Biochemist: The target is a bacterial thioesterase domain-containing protein: MRKFELKRSDFSYSYKVATRWKDMDSYGHVNNATYLTYFEDARITMIKKWKLKEKSLIVASIKVDYLAQIKHPSSLEVCAKVSRVGGSSFDVLSYIFEEGGDKPVAVSTIVVVCFDYERQRPVRVFPQILEEVKE
The starting nanobody, numbered sequentially, is: DVQLVESGGGVVQPGGSLRLSCVASGYSIEDFRLGWYRQAPGKEREKVAHILTSGRTNYADSAKGRFTISRDESKNTVYLQMNSLRPEDTAAYYCRAYDLYTKPVYWGQGTLVTVSS

A model of the two together, with the target as the first chain:
């Protein structure tokens, strides 16, 4: 059964990244931990457009499905969107595509919490995030 | 209660400019998706422009390049700057606010714009 059927056009944001020599592990492929940095860069680029106050978000969990190995050099496109909104949290769904490929090489769901850093407590999800999934 | 009051409508010649204002009361506009709609006689109300809580804007094709939506949170006001006006822009213009948390839509009573020679 096919999973992960979304196309680039199903995402609101994309971020291009070129792999680096240091991204490789001893097996000659991008280290699994390094994928998290690709996802983070895309997520930060998306979040910057919301113009939130500084230190207002905290990552609660990350799930990554690794679908294909990546070798350096490679040009990647990391696509991202808000896929779920809860009371104080939201999910960011991201696909990584290789240049010229139409299937993702990795998929991530990241749970992010709207957070009051001063009080160390979750807060109601910000309206900018509600607006990402509503009309 | 949220109330929206539009102003700035009037009669203007083709090629002229008008600035519409919509003052909100009852709530801060920062939690709303805000927009301008218009309705010409005998036609359905149509979107002209939206401004999102992030500040991103969206325009109908008929408005792109000529109209600019903006907001001033300190005055609780949303604006529509209309330039290069054409006779087909003649309509009642309505301010719309969508409460992103509770989902009601609020409308103003409208302001009339007439573009004629």
């Amino acid at each position: 059964m096919r999973k992960f059927e979304l196309k680039r056009s199903d995402f609101s944001y994309s971020y291009k990244v070129a792999t680096r020599w240091k991204d490789m592990d001893s097996y000659g492929h991008v280290n699994n931990a390094t994928y998290l940095t690709y996802f983070e860069d895309a997520r930060i680029t998306m979040i910057k457009k919301w113009k939130l106050k500084e230190k207002s978000l905290i990552v609660a969990s990350i799930k990554v499905d690794y679908l294909a190995q990546i070798k350096h050099p490679s040009s990647l496109e990391v696509c991202a969107k808000v896929s779920r909104v809860g009371g104080s949290s939201f999910d960011v769904l991201s696909y990584i595509f290789e240049e010229g490929g139409d299937k993702p090489v990795a998929v991530s769901t990241i749970v992010v919490v709207c957070f009051d850093y001063e009080r160390q407590r979750p807060v109601r999800v910000f309206p900018q995030i509600l607006e990402e999934v509503k009309e | 209660d949220v109330q929206l009051v539009e102003s700035g409508g009037g009669v203007v010649q083709p090629g002229g400019s008008l600035r519409l204002s919509c003052v909100a009361s009852g709530y801060s506009i920062e939690d709303f998706r805000l927009g301008w709609y218009r309705q010409a006689p005998g036609k359905e109300r149509e979107k002209v422009a939206h401004i999102l809580t992030s500040g991103r804007t969206n325009y109908a094709d008929s408005a792109k390049g000529r109209f600019t939506i903006s907001r001033d949170e300190s005055k609780n006001t949303v604006y529509l700057q209309m330039n290069s006006l054409r006779p087909e822009d003649t309509a009642a213009y309505y301010c719309r606010a969508y409460d992103l948390y509770t989902k009601p839509v609020y409308w103003g009573q409208g302001t009339l714009v007439t573009v004629s020679s």

Structural biologist: Every structure and outcome here is a computed prediction, not a measurement.

Biochemist: What does Arg33 to His do in the nanobody's CDR1?

Structural biologist: Arg33 forms a salt bridge with the target's Glu131 and rests against Glu135. The substitution is predicted to destabilize the complex. No reliable binding mode emerges; histidine, shorter and mostly neutral, probably cannot replace that bridge.

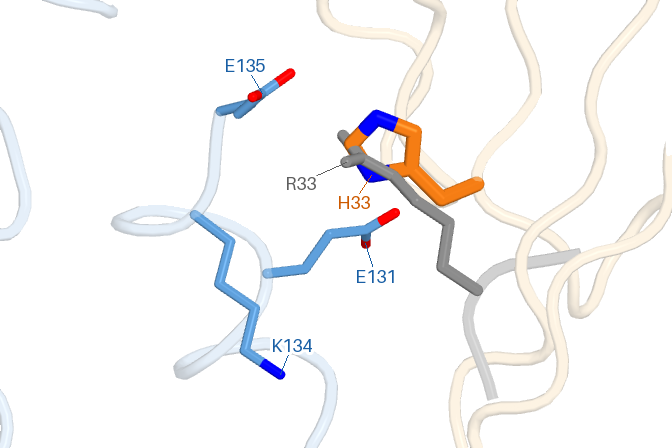
Arg33 to His near Glu131, Lys134 and Glu135, with the old side chain gray, the new orange and target residues blue. In every panel, a dashed line is a polar contact in that particular model; the description keeps to bonds found in a majority of the models.

Biochemist: And Arg33 to Gly with Leu100 to Asn, in CDR3?

Structural biologist: Both original residues touch the target's Glu131. The modelled interface deteriorates, leaving the nanobody's placement uncertain. Losing either charge or hydrophobic packing could be responsible.

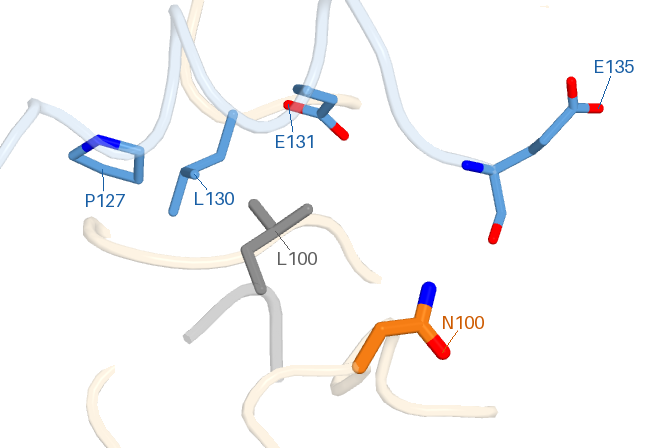
Leu100 to Asn, overlaid on the baseline pose, near Pro127, Leu130 and Glu131.

Biochemist: What about Tyr101 to Ile, also in CDR3?

Structural biologist: Tyr101 lies against the target's Arg124, Pro127 and Leu130 and hydrogen-bonds to the Val125 backbone. Isoleucine is predicted to destabilize the complex. Its contacts are unresolved, but lacking both ring and hydroxyl, it suggests hydrophobicity alone is insufficient.

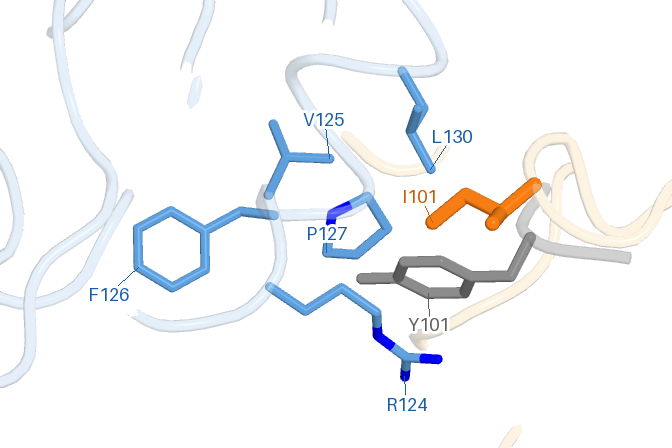
Tyr101 to Ile, overlaid on the baseline pose, near Arg124, Val125, Pro127 and Leu130.

Biochemist: How does Leu100 to Met fare?

Structural biologist: Leu100 sits against the target's Glu131, and with methionine the modelled interface deteriorates. The design finds no dependable orientation. Both side chains are nonpolar, so leucine's branched shape may matter.

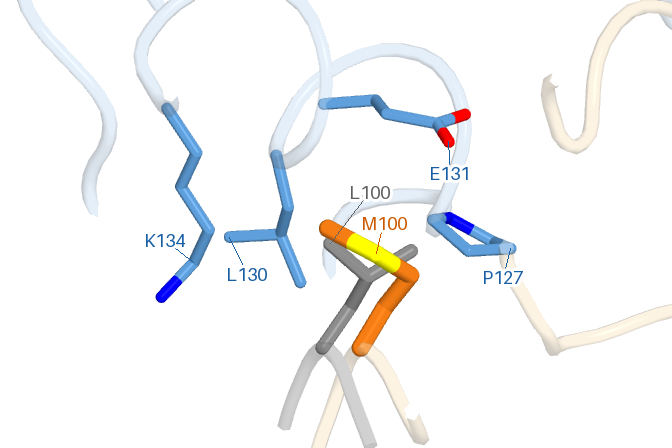
Leu100 to Met near Pro127, Leu130, Glu131 and Lys134.

Biochemist: And Leu100 to His?

Structural biologist: This replaces the same contact with Glu131 and is predicted to destabilize the complex. The docking is uncertain, but a flat, polar ring may fit poorly in leucine's space.

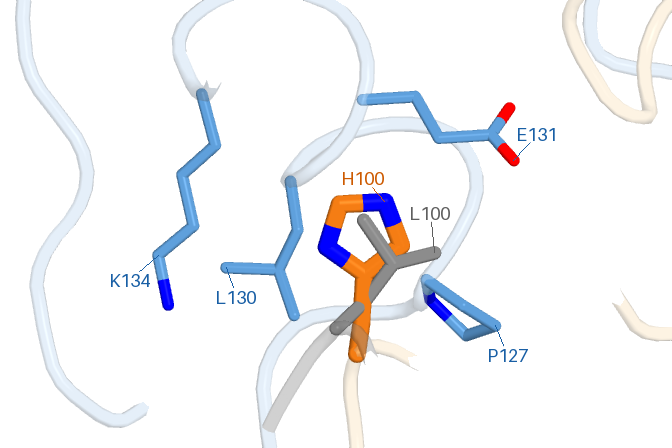
Leu100 to His near Pro127, Leu130, Glu131 and Lys134.

Biochemist: In CDR2, what happens with Ser54 to Arg?

Structural biologist: Ser54 touches the target's Trp50. The modelled interface deteriorates, with no trustworthy contacts to inspect. Arginine could be too bulky there, or repelled by the target's neighboring Lys49.

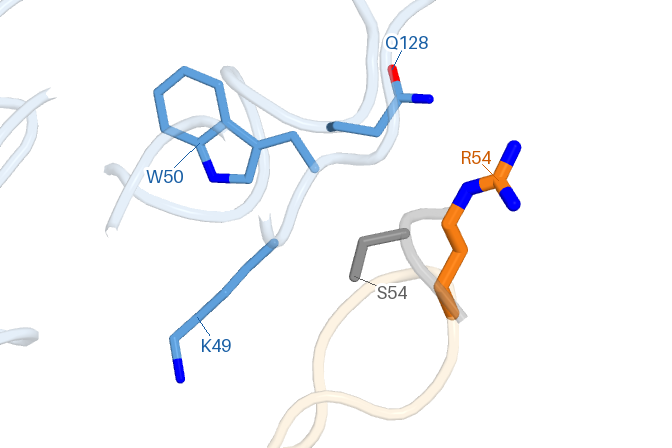
Ser54 to Arg near Lys49, Trp50 and Gln128.

Biochemist: What about Lys103 to Asp, in CDR3?

Structural biologist: Lys103 sits close to another positive charge, the target's Lys134. Aspartate is predicted to stabilize the complex, and this design becomes the baseline. Asp103 forms a salt bridge with Lys134, which also gains hydrogen bonds from its backbone to Arg33 and with the backbone of Leu100. Turning repulsion into attraction probably helps the surrounding loops settle.

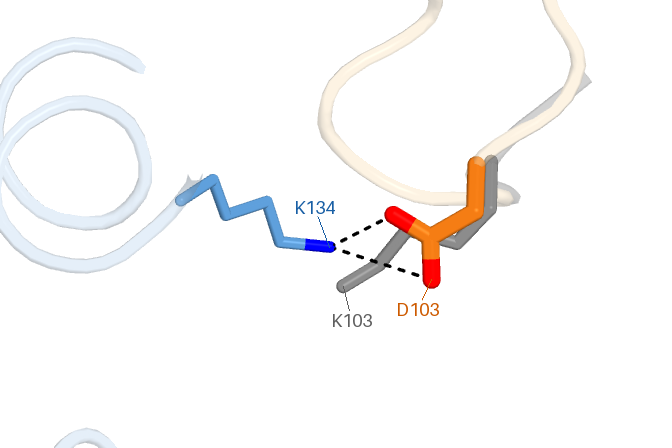
Lys103 to Asp beside Lys134.

Biochemist: And Tyr101 to Asp?

Structural biologist: Tyr101 still covers the target's Arg124, Pro127 and Leu130 and bonds to Val125. The modelled interface deteriorates sharply, and no clear arrangement remains. Although Arg124 offers an opposite charge, aspartate probably cannot replace the ring's broad packing.

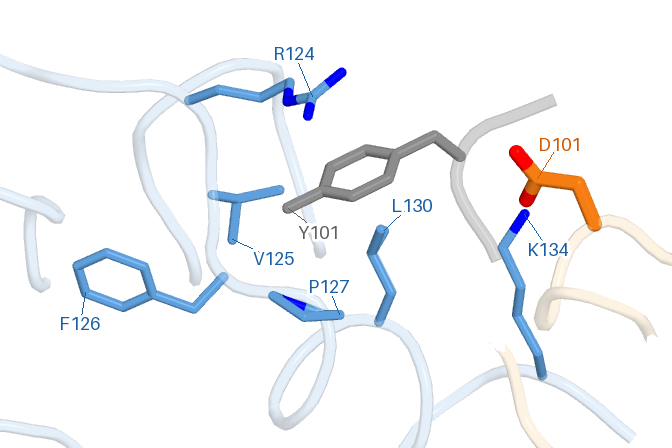
Tyr101 to Asp, overlaid on the baseline pose, near Arg124, Val125, Pro127 and Leu130.

Biochemist: What comes of Tyr98 to Thr with Leu100 to Arg?

Structural biologist: In this baseline, CDR3's Tyr98 leans on the target's Lys134. Leu100 contacts Pro127, Leu130, Glu131 and Lys134, and its backbone hydrogen-bonds to that lysine. The pair is predicted to destabilize the complex greatly. The binding mode is unresolved; either removing the ring or putting charge beside nonpolar residues might explain the loss.

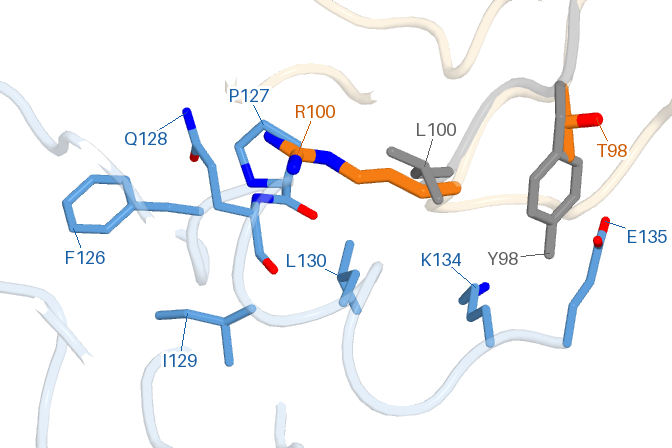
Tyr98 to Thr and Leu100 to Arg, overlaid on the baseline pose, near Pro127, Leu130 and Lys134.

Biochemist: How about Tyr101 to Asn?

Structural biologist: Here the ring over the target's Arg124, Pro127 and Leu130 gives way to an amide. The modelled interface deteriorates severely, without a credible placement. Since neutral asparagine also fares badly, aspartate's charge is unlikely to be the whole problem. All three replacements lack tyrosine's flat surface and reach.

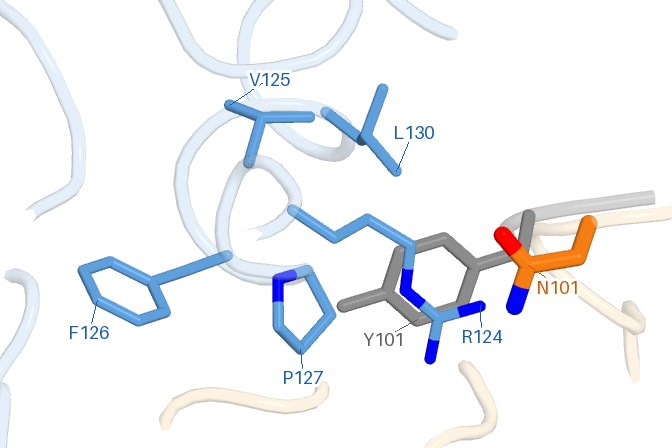
Tyr101 to Asn, overlaid on the baseline pose, near Arg124, Val125, Pro127 and Leu130.

Biochemist: And Asp31 to Asn in CDR1, with Thr57 to Ala in CDR2?

Structural biologist: Asp31 forms a salt bridge with the target's Arg124, while Thr57 has no persistent contact. Together they are predicted to stabilize the complex, so both enter the baseline. Asn31 only grazes Arg124 and Pro127, and Ala57 makes no lasting contact. That bridge seems dispensable, but the contacts do not explain the gain, and neither substitution can be credited alone.

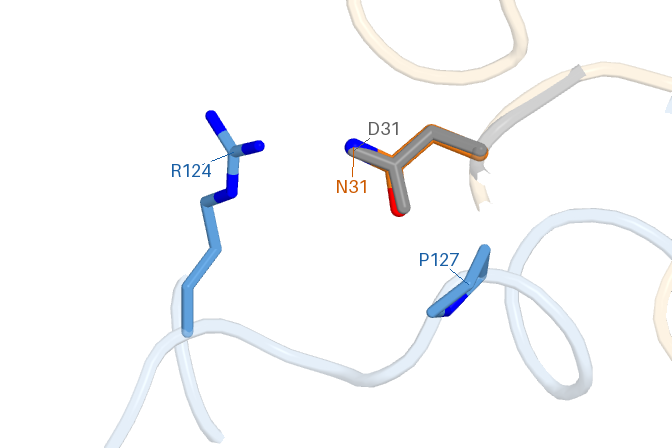
Asp31 to Asn near Arg124 and Pro127.

Biochemist: What does Tyr98 to Ser do?

Structural biologist: Tyr98 rests on the target's Lys134. With serine, the modelled interface deteriorates steeply. New contacts cannot be assigned, but the ring probably supports the lysine's hydrocarbon stem or shapes CDR3. The earlier threonine design lacks that ring too.

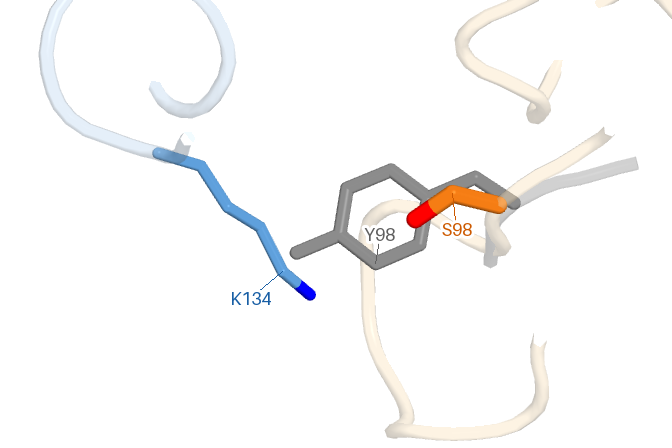
Tyr98 to Ser beside Lys134.

Biochemist: What about Leu52 to Tyr with Thr53 to Asp, in CDR2?

Structural biologist: Leu52 touches the target's Glu131. Thr53 hydrogen-bonds to Glu131 through side chain and backbone, and lies against Gln128, bonding to its backbone. This combination is predicted to destabilize the complex substantially, leaving the docking undefined. Aspartate may repel Glu131 while removing a hydrogen-bond donor, or tyrosine may crowd the site.

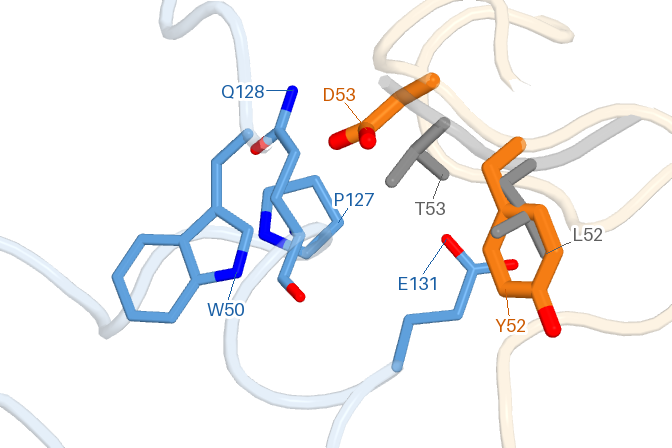
Leu52 to Tyr and Thr53 to Asp, overlaid on the baseline pose, near Trp50, Gln128 and Glu131.

Biochemist: And Pro104 to Arg, in CDR3?

Structural biologist: Pro104 makes no sustained contact with the target. The modelled interface improves, and Arg104 joins the baseline. It has no stable contact either, so direct interactions do not account for the result. Altered loop flexibility or overall charge might contribute.

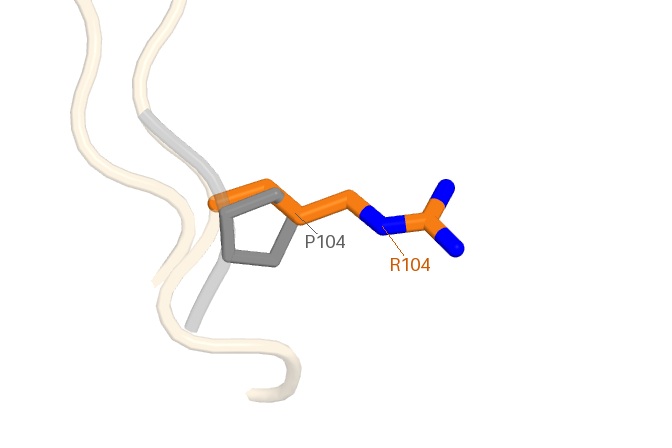
Pro104 to Arg, with no target residue close enough to draw.

Biochemist: How does Leu100 to Tyr turn out?

Structural biologist: Leu100 nestles against the target's Pro127, Leu130 and Glu131, with its backbone bonded to Lys134. Tyrosine is predicted to destabilize the complex severely, so leucine stays. Tyr100 keeps that backbone bond, touches Leu130, Glu131 and Lys134, and adds a hydrogen bond to Glu131. However, it loses Pro127, and Arg33 loses its packing and salt bridge with Glu131 and its bond to Lys134. The larger ring apparently disrupts more than it supplies.

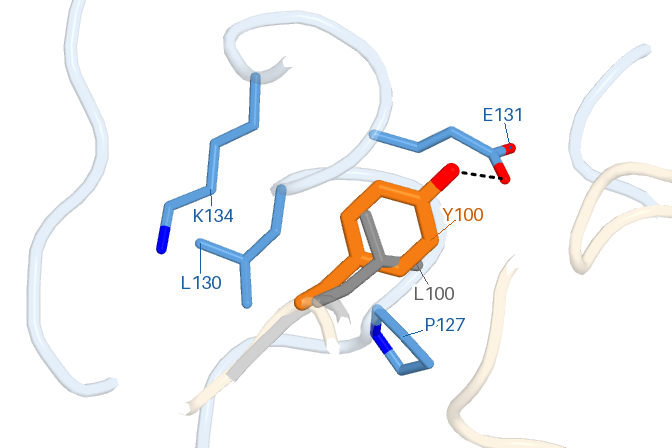
Leu100 to Tyr near Pro127, Leu130, Glu131 and Lys134.

Biochemist: Which design is best overall?

Structural biologist: The one combining Asp31 to Asn, Thr57 to Ala, Lys103 to Asp and Pro104 to Arg. Its modelled interface is well defined and greatly improved over the start: DVQLVESGGGVVQPGGSLRLSCVASGYSIENFRLGWYRQAPGKEREKVAHILTSGRANYADSAKGRFTISRDESKNTVYLQMNSLRPEDTAAYYCRAYDLYTDRVYWGQGTLVTVSS

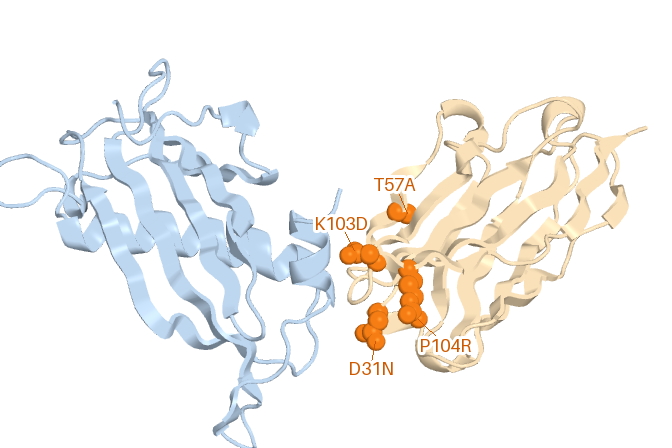
The final complex, with the target pale blue, the nanobody pale orange and substituted side chains as orange spheres.

Biochemist: So what does this target want from a binder?

Structural biologist: The predictions favor complementary charges around its Glu131 and Lys134: Arg33 for the glutamate and Asp103 for the lysine. Glu131 also takes hydrogen bonds from Thr53 and packing from Leu52, although those positions change only together here. Compact, branched Leu100 suits the patch at the target's Pro127 and Leu130. Tyr101 covers that patch while reaching the Val125 backbone, Tyr98 supports Lys134, and small Ser54 fits beside Trp50.

They disfavor lysine facing Lys134, arginine beside Trp50, smaller replacements for either tyrosine, and methionine or rings at position 100. Above all, avoid gaining a contact at the expense of Arg33's hold on Glu131.